Researcher: The target is a multi-sensor hybrid histidine kinase from Cyclobacteriaceae, possibly just one domain of it: MDQGQKKLYNLVNLEEISGGSQEFINEMIKLFISQAEITIDGFNQAINKKDFATIRDLAHQIKPSIDNIKITTLMPIIREVERLAETEGTSENLALNIDTVNSELEIVIQQLQMELN

The starting nanobody, numbered sequentially along its chain, is: EVQLVESGGGLVQPGGSLRLSCVGSGRDIGNSVLGWYRQAPGQEPEFLARISTSGYTEYADSVKGRFTISRDLAKSTVYLQMDYLKPEDTAVYYCNAISASSFEQAWGQGTQVTVSS

Folding the sequences together gives this model.
Amino acid sequence: MDQGQKKLYNLVNLEEISGGSQEFINEMIKLFISQAEITIDGFNQAINKKDFATIRDLAHQIKPSIDNIKITTLMPIIREVERLAETEGTSENLALNIDTVNSELEIVIQQLQMELN
Amino acid sequence: EVQLVESGGGLVQPGGSLRLSCVGSGRDIGNSVLGWYRQAPGQEPEFLARISTSGYTEYADSVKGRFTISRDLAKSTVYLQMDYLKPEDTAVYYCNAISASSFEQAWGQGTQVTVSS
């Protein structure tokens, strides 16, 4: 049965190092979901407070995870969030890019939660 | 930043034993998923053993009963005890750490194990 939208990630890197362990893959998925939820909440709080240093740090910190599970559409957007937070924090583009990141992360979280059954 | 350094490789006769060590610096390895892999020339890396942040161990079928992973958190060190070595165990052995909080992955430079026939 078709599960709807095409997956925004792939687990090839995790599968290559898993040694066939679904338990390992599930653990890494749960850790990513937790990090993504913290990042979404952190972006929403920090943009409201104009805390651009926190925005930059959150964007920087999640990049290795986005790369690890190959959310390729998100990587350029998260890099732009990081750049704008460093140099153009008051730009309306920062808030727009954060909205895009949060929307894509929420879709990824939902898709990854379906993997955990 | 985590740096991993393997040691303990060398030349051993078939049926012999070696103990590999991997010392982590820069960060506490206690919050990392730690593993051992090996790679022979022209082949993809092969997973051998993993120890989770909670201490659960997993092994590839090819090494079950012969290899044992352990860690000493006070020394920031993960070990691979290798018994009953065979010529097909000849490879470069790498340790790996994946941070549970940042998903950052680190690999050591590798240590050569040669089992002479």
């Amino acid at each position: 049965m078709d599960q709807g939208q095409k997956k925004l990630y792939n687990l090839v890197n995790l599968e290559e190092i898993s040694g066939g362990s679904q338990e390992f893959i599930n653990e890494m998925i749960k850790l990513f979901i937790s990090q993504a939820e913290i990042t979404i909440d952190g972006f929403n709080q920090a943009i409201n407070k104009k805390d651009f240093a926190t925005i930059r740090d959150l964007a920087h910190q999640i990049k290795p995870s986005i790369d690890n599970i190959k959310i390729t559409t998100l990587m350029p957007i998260i890099r732009e969030v990081e750049r704008l937070a460093e140099t153009e924090g008051t730009s309306e583009n920062l808030a727009l890019n954060i909205d895009t990141v949060n929307s894509e992360l929420e879709i990824v979280i939902q898709q990854l939660q379906m993997e955990l059954n | 930043e985590v740096q991993l350094v393997e040691s303990g490789g060398g030349l051993v006769q078939p049926g012999g034993s070696l103990r590999l060590s991997c010392v982590g610096s820069g960060r506490d390895i206690g919050n990392s998923v730690l593993g051992w892999y090996r790679q022979a020339p022209g082949q993809e890396p092969e997973f051998l053993a993993r120890i989770s942040t909670s201490g659960y161990t997993e092994y590839a079928d090819s090494v079950k009963g012969r290899f044992t992973i352990s860690r000493d958190l006070a020394k920031s060190t993960v070990y691979l005890q290798m018994d009953y070595l065979k010529p097909e165990d000849t490879a470069v052995y790498y340790c790996n750490a994946i941070s549970a909080s940042s998903f950052e992955q680190a690999w050591g430079q590798g240590t050569q194990v040669t089992v002479s026939s």

Modeller: None of these binders has been made or assayed, so all structures and effects on binding are predictions.

Researcher: What happens with R50->G in the nanobody's CDR2 loop, together with F103->L in CDR3?

Modeller: That candidate comes out behind the starting design in the prediction. It removes a positive side chain and shrinks an aromatic one, but neither binder has a reliable placement on the target, so contacts cannot explain the difference.

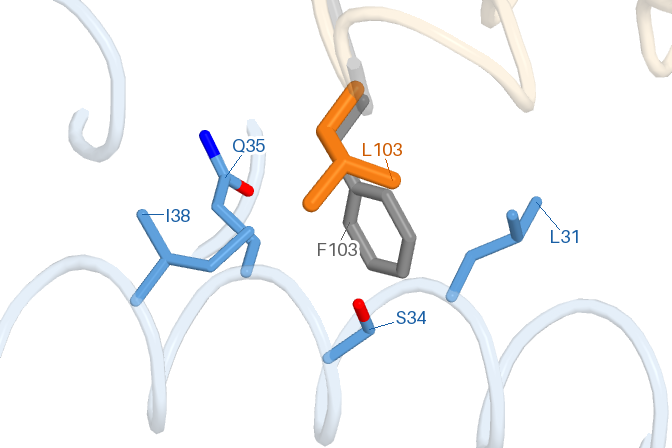
F103->L near target L31, Q35 and I38, with the two binders superposed, the old side chain gray, the new one orange and target residues blue. The close-ups each come from a single predicted structure, whose polar contacts are dashed; some don't hold up in repeat predictions, and the text doesn't count them.

Researcher: How does E58->Q in CDR2 fare?

Modeller: It is predicted to weaken binding. Glutamine keeps the shape of glutamate without its charge, but how either version meets the target is uncertain.

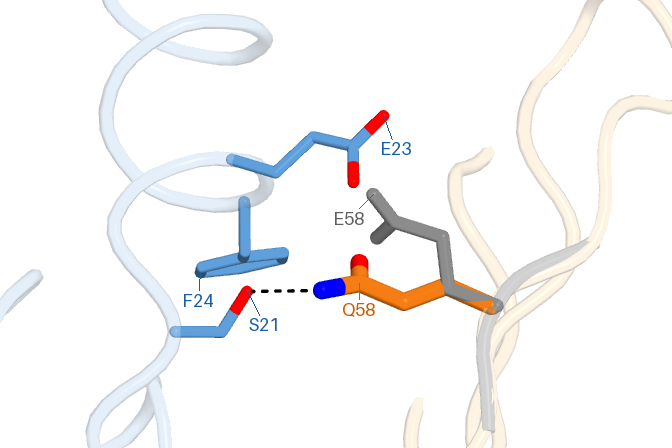
E58->Q in superposition, with target S21, E23 and F24.

Researcher: And R50->G paired with S102->T in CDR3?

Modeller: The pair is predicted to be harmful. R50->G appears in both unfavorable pairs, but with different partners and no dependable binding geometry, it cannot be singled out.

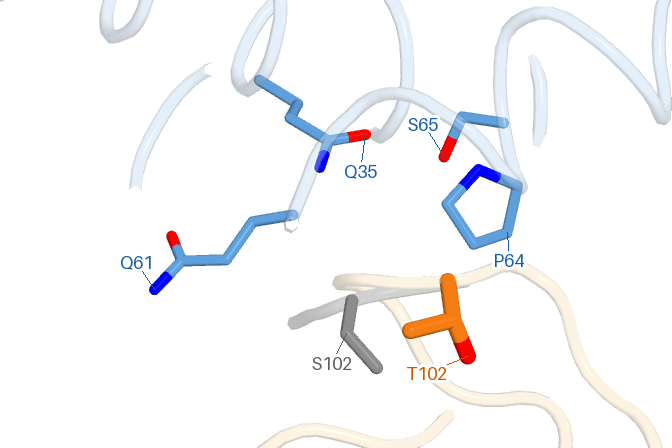
S102->T beside target Q35, Q61, P64 and S65.

Researcher: What about R50->K with I98->M in CDR3?

Modeller: This also comes out behind in the prediction. The mutations preserve a positive charge and a hydrophobic side chain, respectively, and the placement is still too uncertain to say why they cost anything.

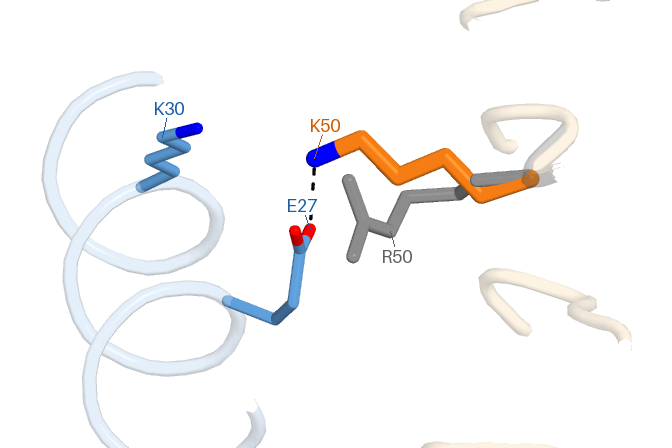
R50->K in superposition, with target E27 and K30.

Researcher: What does S102->H do on its own?

Modeller: Binding is predicted to weaken, so the starting design is still the current lead. Histidine replaces a small hydroxyl group with a ring, but there are no trustworthy contacts to interpret.

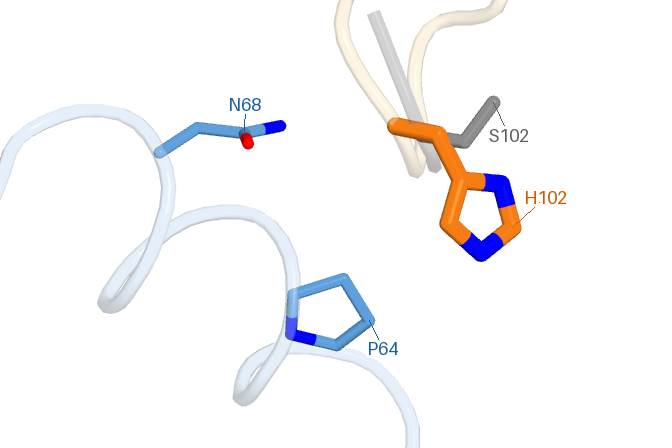
S102->H in superposition, with target P64 and N68.

Researcher: Suppose S52->F in CDR2 is combined with S102->G.

Modeller: That candidate comes out far ahead in the prediction and becomes the current lead. The nanobody now settles into a well-defined position. Its F52 lies against the target's F24 and E27, and the backbone of its G102 hydrogen-bonds to the target's S65. A phenyl ring plausibly offers a nonpolar surface that serine lacks, while glycine may let the loop approach closely. The mutations arrive together, so neither gets sole credit.

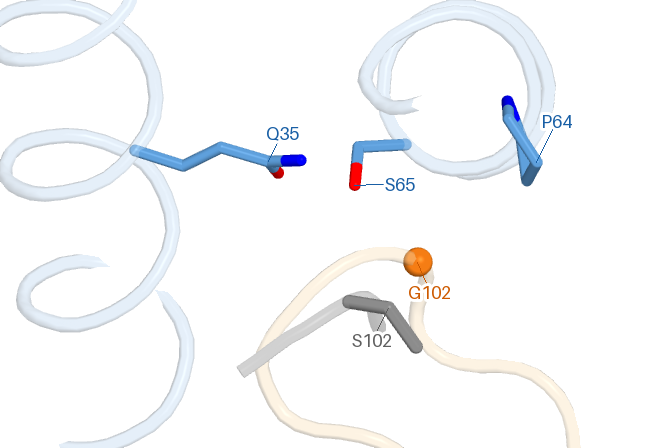
S102->G beside target Q35, P64 and S65.

Researcher: From there, what is the effect of F52->K?

Modeller: It is predicted to weaken binding sharply. The ring's contacts with target F24 and E27 give way to an uncertain placement of the whole binder. Lysine might seem a natural partner for E27, but this patch appears to value a flat hydrophobic face over an opposite charge.

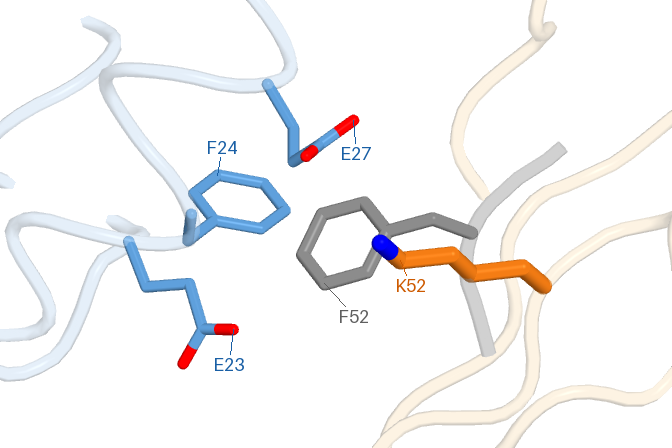
F52->K with target E23, F24 and E27.

Researcher: Does E104->Q in CDR3 change anything?

Modeller: It is predicted to be harmless, with no real gain, and is not kept. Both side chains only graze the target's P64, which suggests that the charge matters little here.

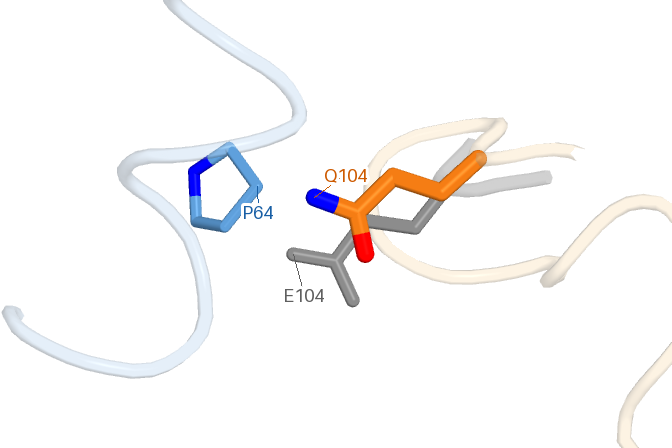
E104->Q next to target P64.

Researcher: How about E58->R together with G102->D?

Modeller: The prediction puts that pair far behind the current lead. The binder's E58 hydrogen-bonds to target S21 and its G102 backbone to target S65, whereas the candidate has no reliable position. Reversing the charge at 58 or adding one at 102 could be responsible, and the pair does not separate them.

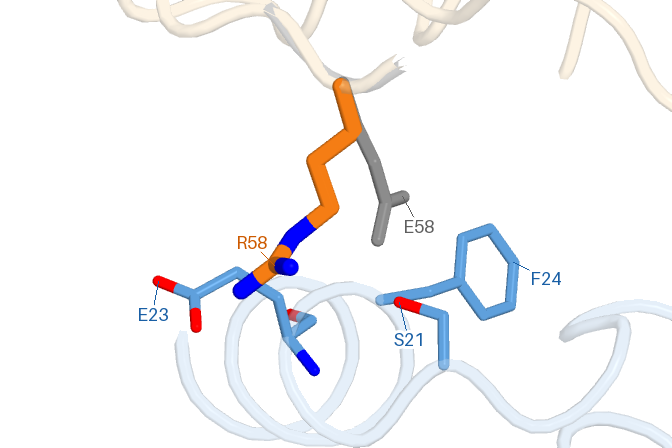
E58->R in superposition, with target S21, E23 and F24.

Researcher: And F52->R?

Modeller: Arginine is predicted to be very harmful. As with lysine, the packing against target F24 and E27 can no longer be established. Two long, positive side chains give the same result, supporting the inference that this spot prefers a nonpolar ring despite the acidic residues nearby.

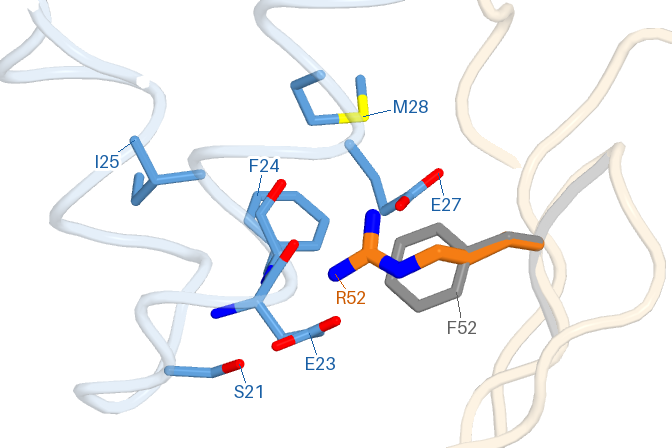
F52->R in superposition, with target E23, F24, E27 and M28.

Researcher: What does the prediction make of G102->N?

Modeller: It is predicted to strengthen binding, and the current lead now carries it. N102 retains the backbone hydrogen bond to target S65, adds one between the two backbones there, and rests against target P64. In the nanobody's framework, Y37 gains packing against target I17 and a hydrogen bond to its backbone, and F47 meets target G19. The binder's F103 loses contact with target L14. A compact, neutral amide seems to suit this spot, although the benefit may partly reflect the wider adjustment.

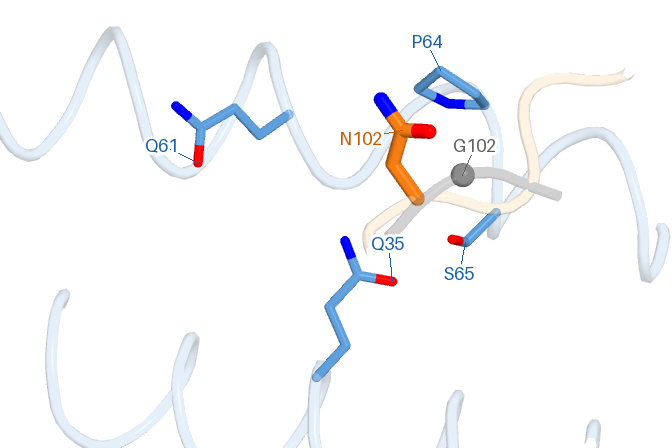
G102->N among target Q35, Q61, P64 and S65.

Researcher: Does Q105->M in CDR3 make a difference?

Modeller: The candidate comes out about level in the prediction and is not carried forward. Glutamine brushes the target's I17 and N68, while methionine makes fuller contact with I17. That hydrophobic pairing looks sensible, but it brings no clear advantage.

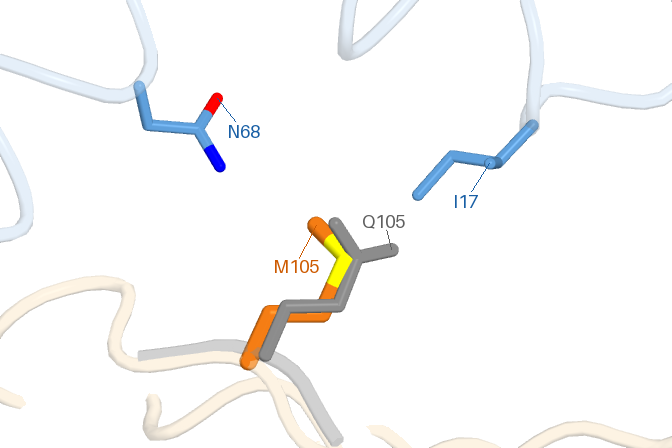
Q105->M with target I17 and N68.

Researcher: What about A100->V, also in CDR3?

Modeller: This mutation is predicted to be harmful. Alanine and valine both sit against target L31, so the extra bulk finds no new partner, and the binder's F52 loses its contact with target E27. The branched side chain may shift the nanobody enough to loosen the fit elsewhere.

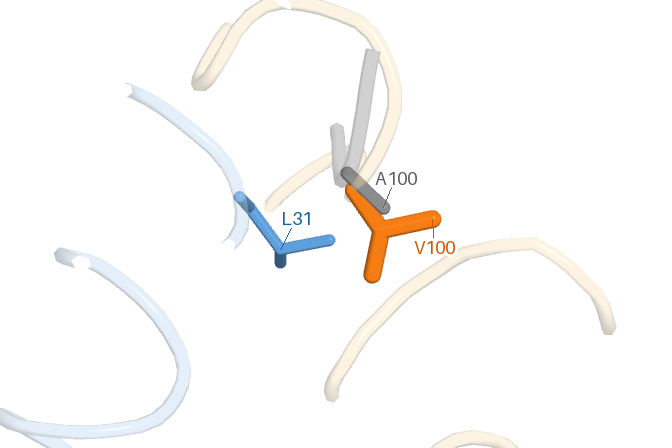
A100->V against target L31.

Researcher: How does F103->L fare by itself in the current lead?

Modeller: It comes out ahead in the prediction and is kept. Phenylalanine contacts the target's M28, L31, F32, S65, N68 and I69. Leucine keeps the packing against L31, F32 and S65, and its backbone hydrogen-bonds to N68. Elsewhere, binder F52 gains contact with target E23, while binder I98 leaves target I17 and the backbone of binder S101 loses a hydrogen bond to target Q35.

A smaller hydrophobic side chain may seat the loop better even though it touches less. The earlier candidate with this mutation also had R50->G and a different background, so it says little about leucine itself.

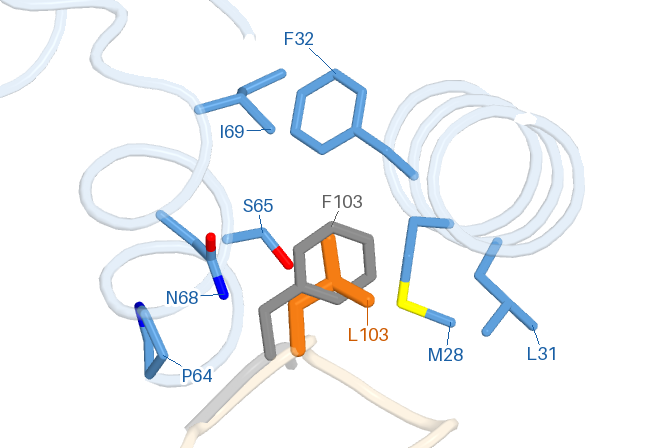
F103->L among target M28, L31, F32, S65, N68 and I69.

Researcher: What follows from E58->I?

Modeller: Predicted binding weakens greatly. Isoleucine's side chain cannot replace glutamate's hydrogen bond to target S21, and the nanobody's placement becomes uncertain. The glutamine and arginine candidates also came out behind, so the carboxylate itself may matter, though those comparisons are less direct.

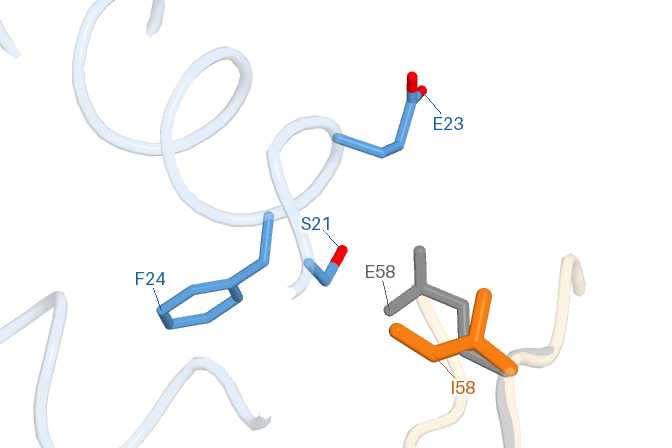
E58->I in superposition, with target S21, E23 and F24.

Researcher: What if A100->V is combined with S101->F?

Modeller: Together they are predicted to be very harmful. Position 100 still contacts target L31, and phenylalanine at 101 only skims target Q35, as serine does. Meanwhile, binder V33 loses target F24 and binder F52 loses target E23. Added bulk in CDR3 seems to disturb the other loops. Valine alone was already unfavorable, so the larger drop cannot be assigned wholly to phenylalanine.

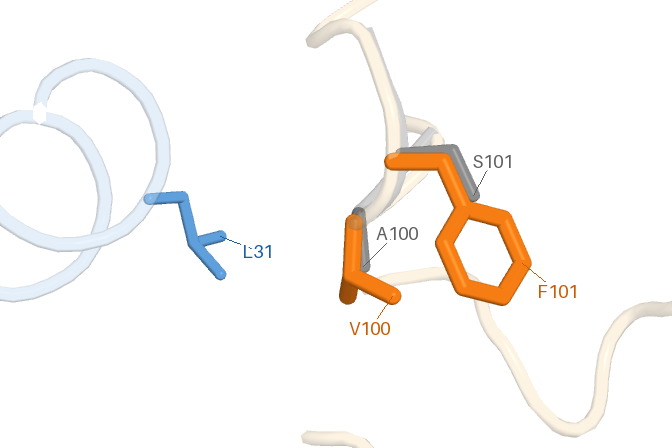
A100->V and S101->F, with target L31.

Researcher: And going back to glycine with N102->G?

Modeller: That comes out far behind in the prediction. In the current lead, N102 hydrogen-bonds to the backbone of target Q61, lies against P64 and uses its own backbone to bond with S65. With glycine, no dependable arrangement remains. Yet glycine supported a defined interface alongside the binder's F103, so the loop may rely more on asparagine once 103 is leucine.

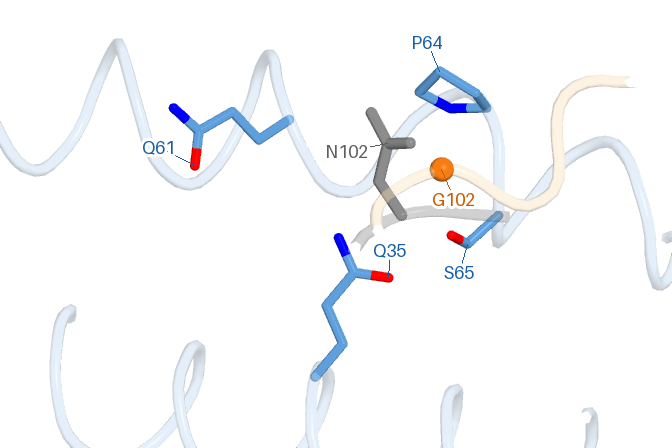
N102->G with target Q35, Q61, P64 and S65.

Researcher: How does V33->G in CDR1 do with F52->W?

Modeller: A large weakening of binding is predicted. The binder's V33 contacts target F24 and M28, and its F52 covers target E23, F24 and E27, but the candidate cannot be placed with confidence. Glycine may leave a gap, or tryptophan may be too large. Both mutations affect the packing around target F24, and their contributions cannot be separated.

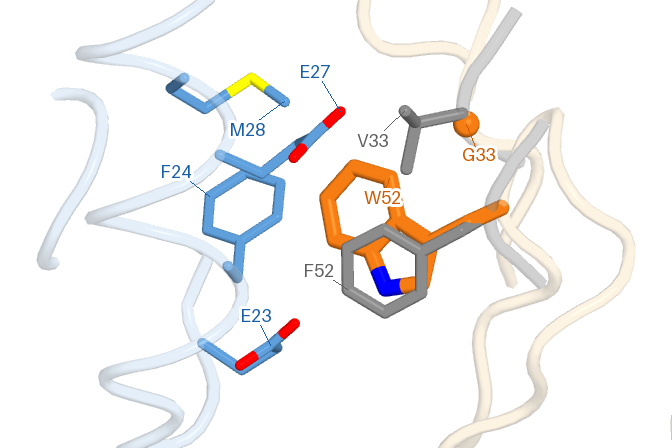
V33->G and F52->W in superposition, with target E23, F24, E27 and M28.

Researcher: What about V33->T?

Modeller: It is predicted to be harmless but no improvement, so valine stays. Threonine keeps the contact with target F24 and loses the one with M28. Its similar branched shape probably preserves enough of the fit to make the hydroxyl tolerable.

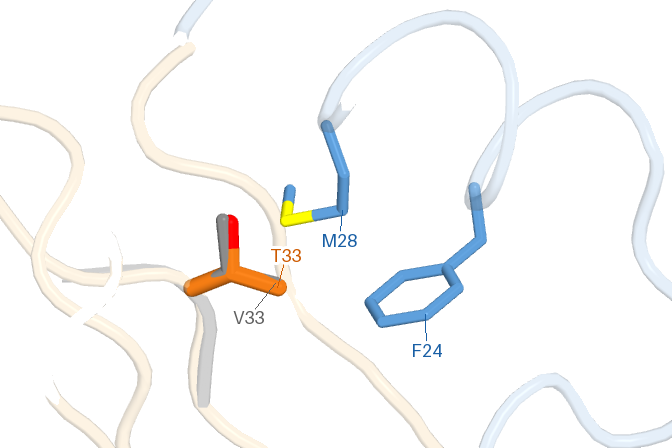
V33->T beside target F24 and M28.

Researcher: Which design is best overall?

Modeller: The one carrying S52->F, S102->N and F103->L, which comes out far ahead of the start in the prediction and has a confidently modelled interface: EVQLVESGGGLVQPGGSLRLSCVGSGRDIGNSVLGWYRQAPGQEPEFLARIFTSGYTEYADSVKGRFTISRDLAKSTVYLQMDYLKPEDTAVYYCNAISASNLEQAWGQGTQVTVSS

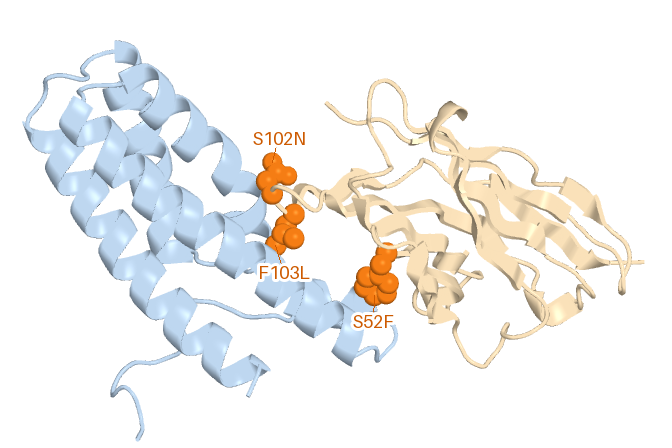
The whole final complex, with the target pale blue, the binder pale orange and side chains that differ from the start as orange spheres.

Researcher: What does this target want from a binder?

Modeller: The predictions favor well-fitted nonpolar side chains against the target's helical surface at F24, M28, L31 and F32. On the binder, that means phenylalanine at 52, valine or threonine at 33, a small alanine at 100 and leucine at 103, with I98 also contacting target F24 and M28.

Around that patch they favor specific polar partners: binder E58 for target S21, and binder N102 for target Q61, P64 and S65. The binder's R50 hydrogen-bonds to the backbone of target I17 and S18, while its framework residues Y37 and W107 meet target I17 and F47 meets target G19. None of those residues was mutated alone, so their importance is inferred from contacts. Binder positions 104 and 105 tolerate the substitutions tried.

The predictions argue against a positive side chain at binder position 52, isoleucine at 58, extra bulk at 100, and glycine at 102 when 103 is leucine.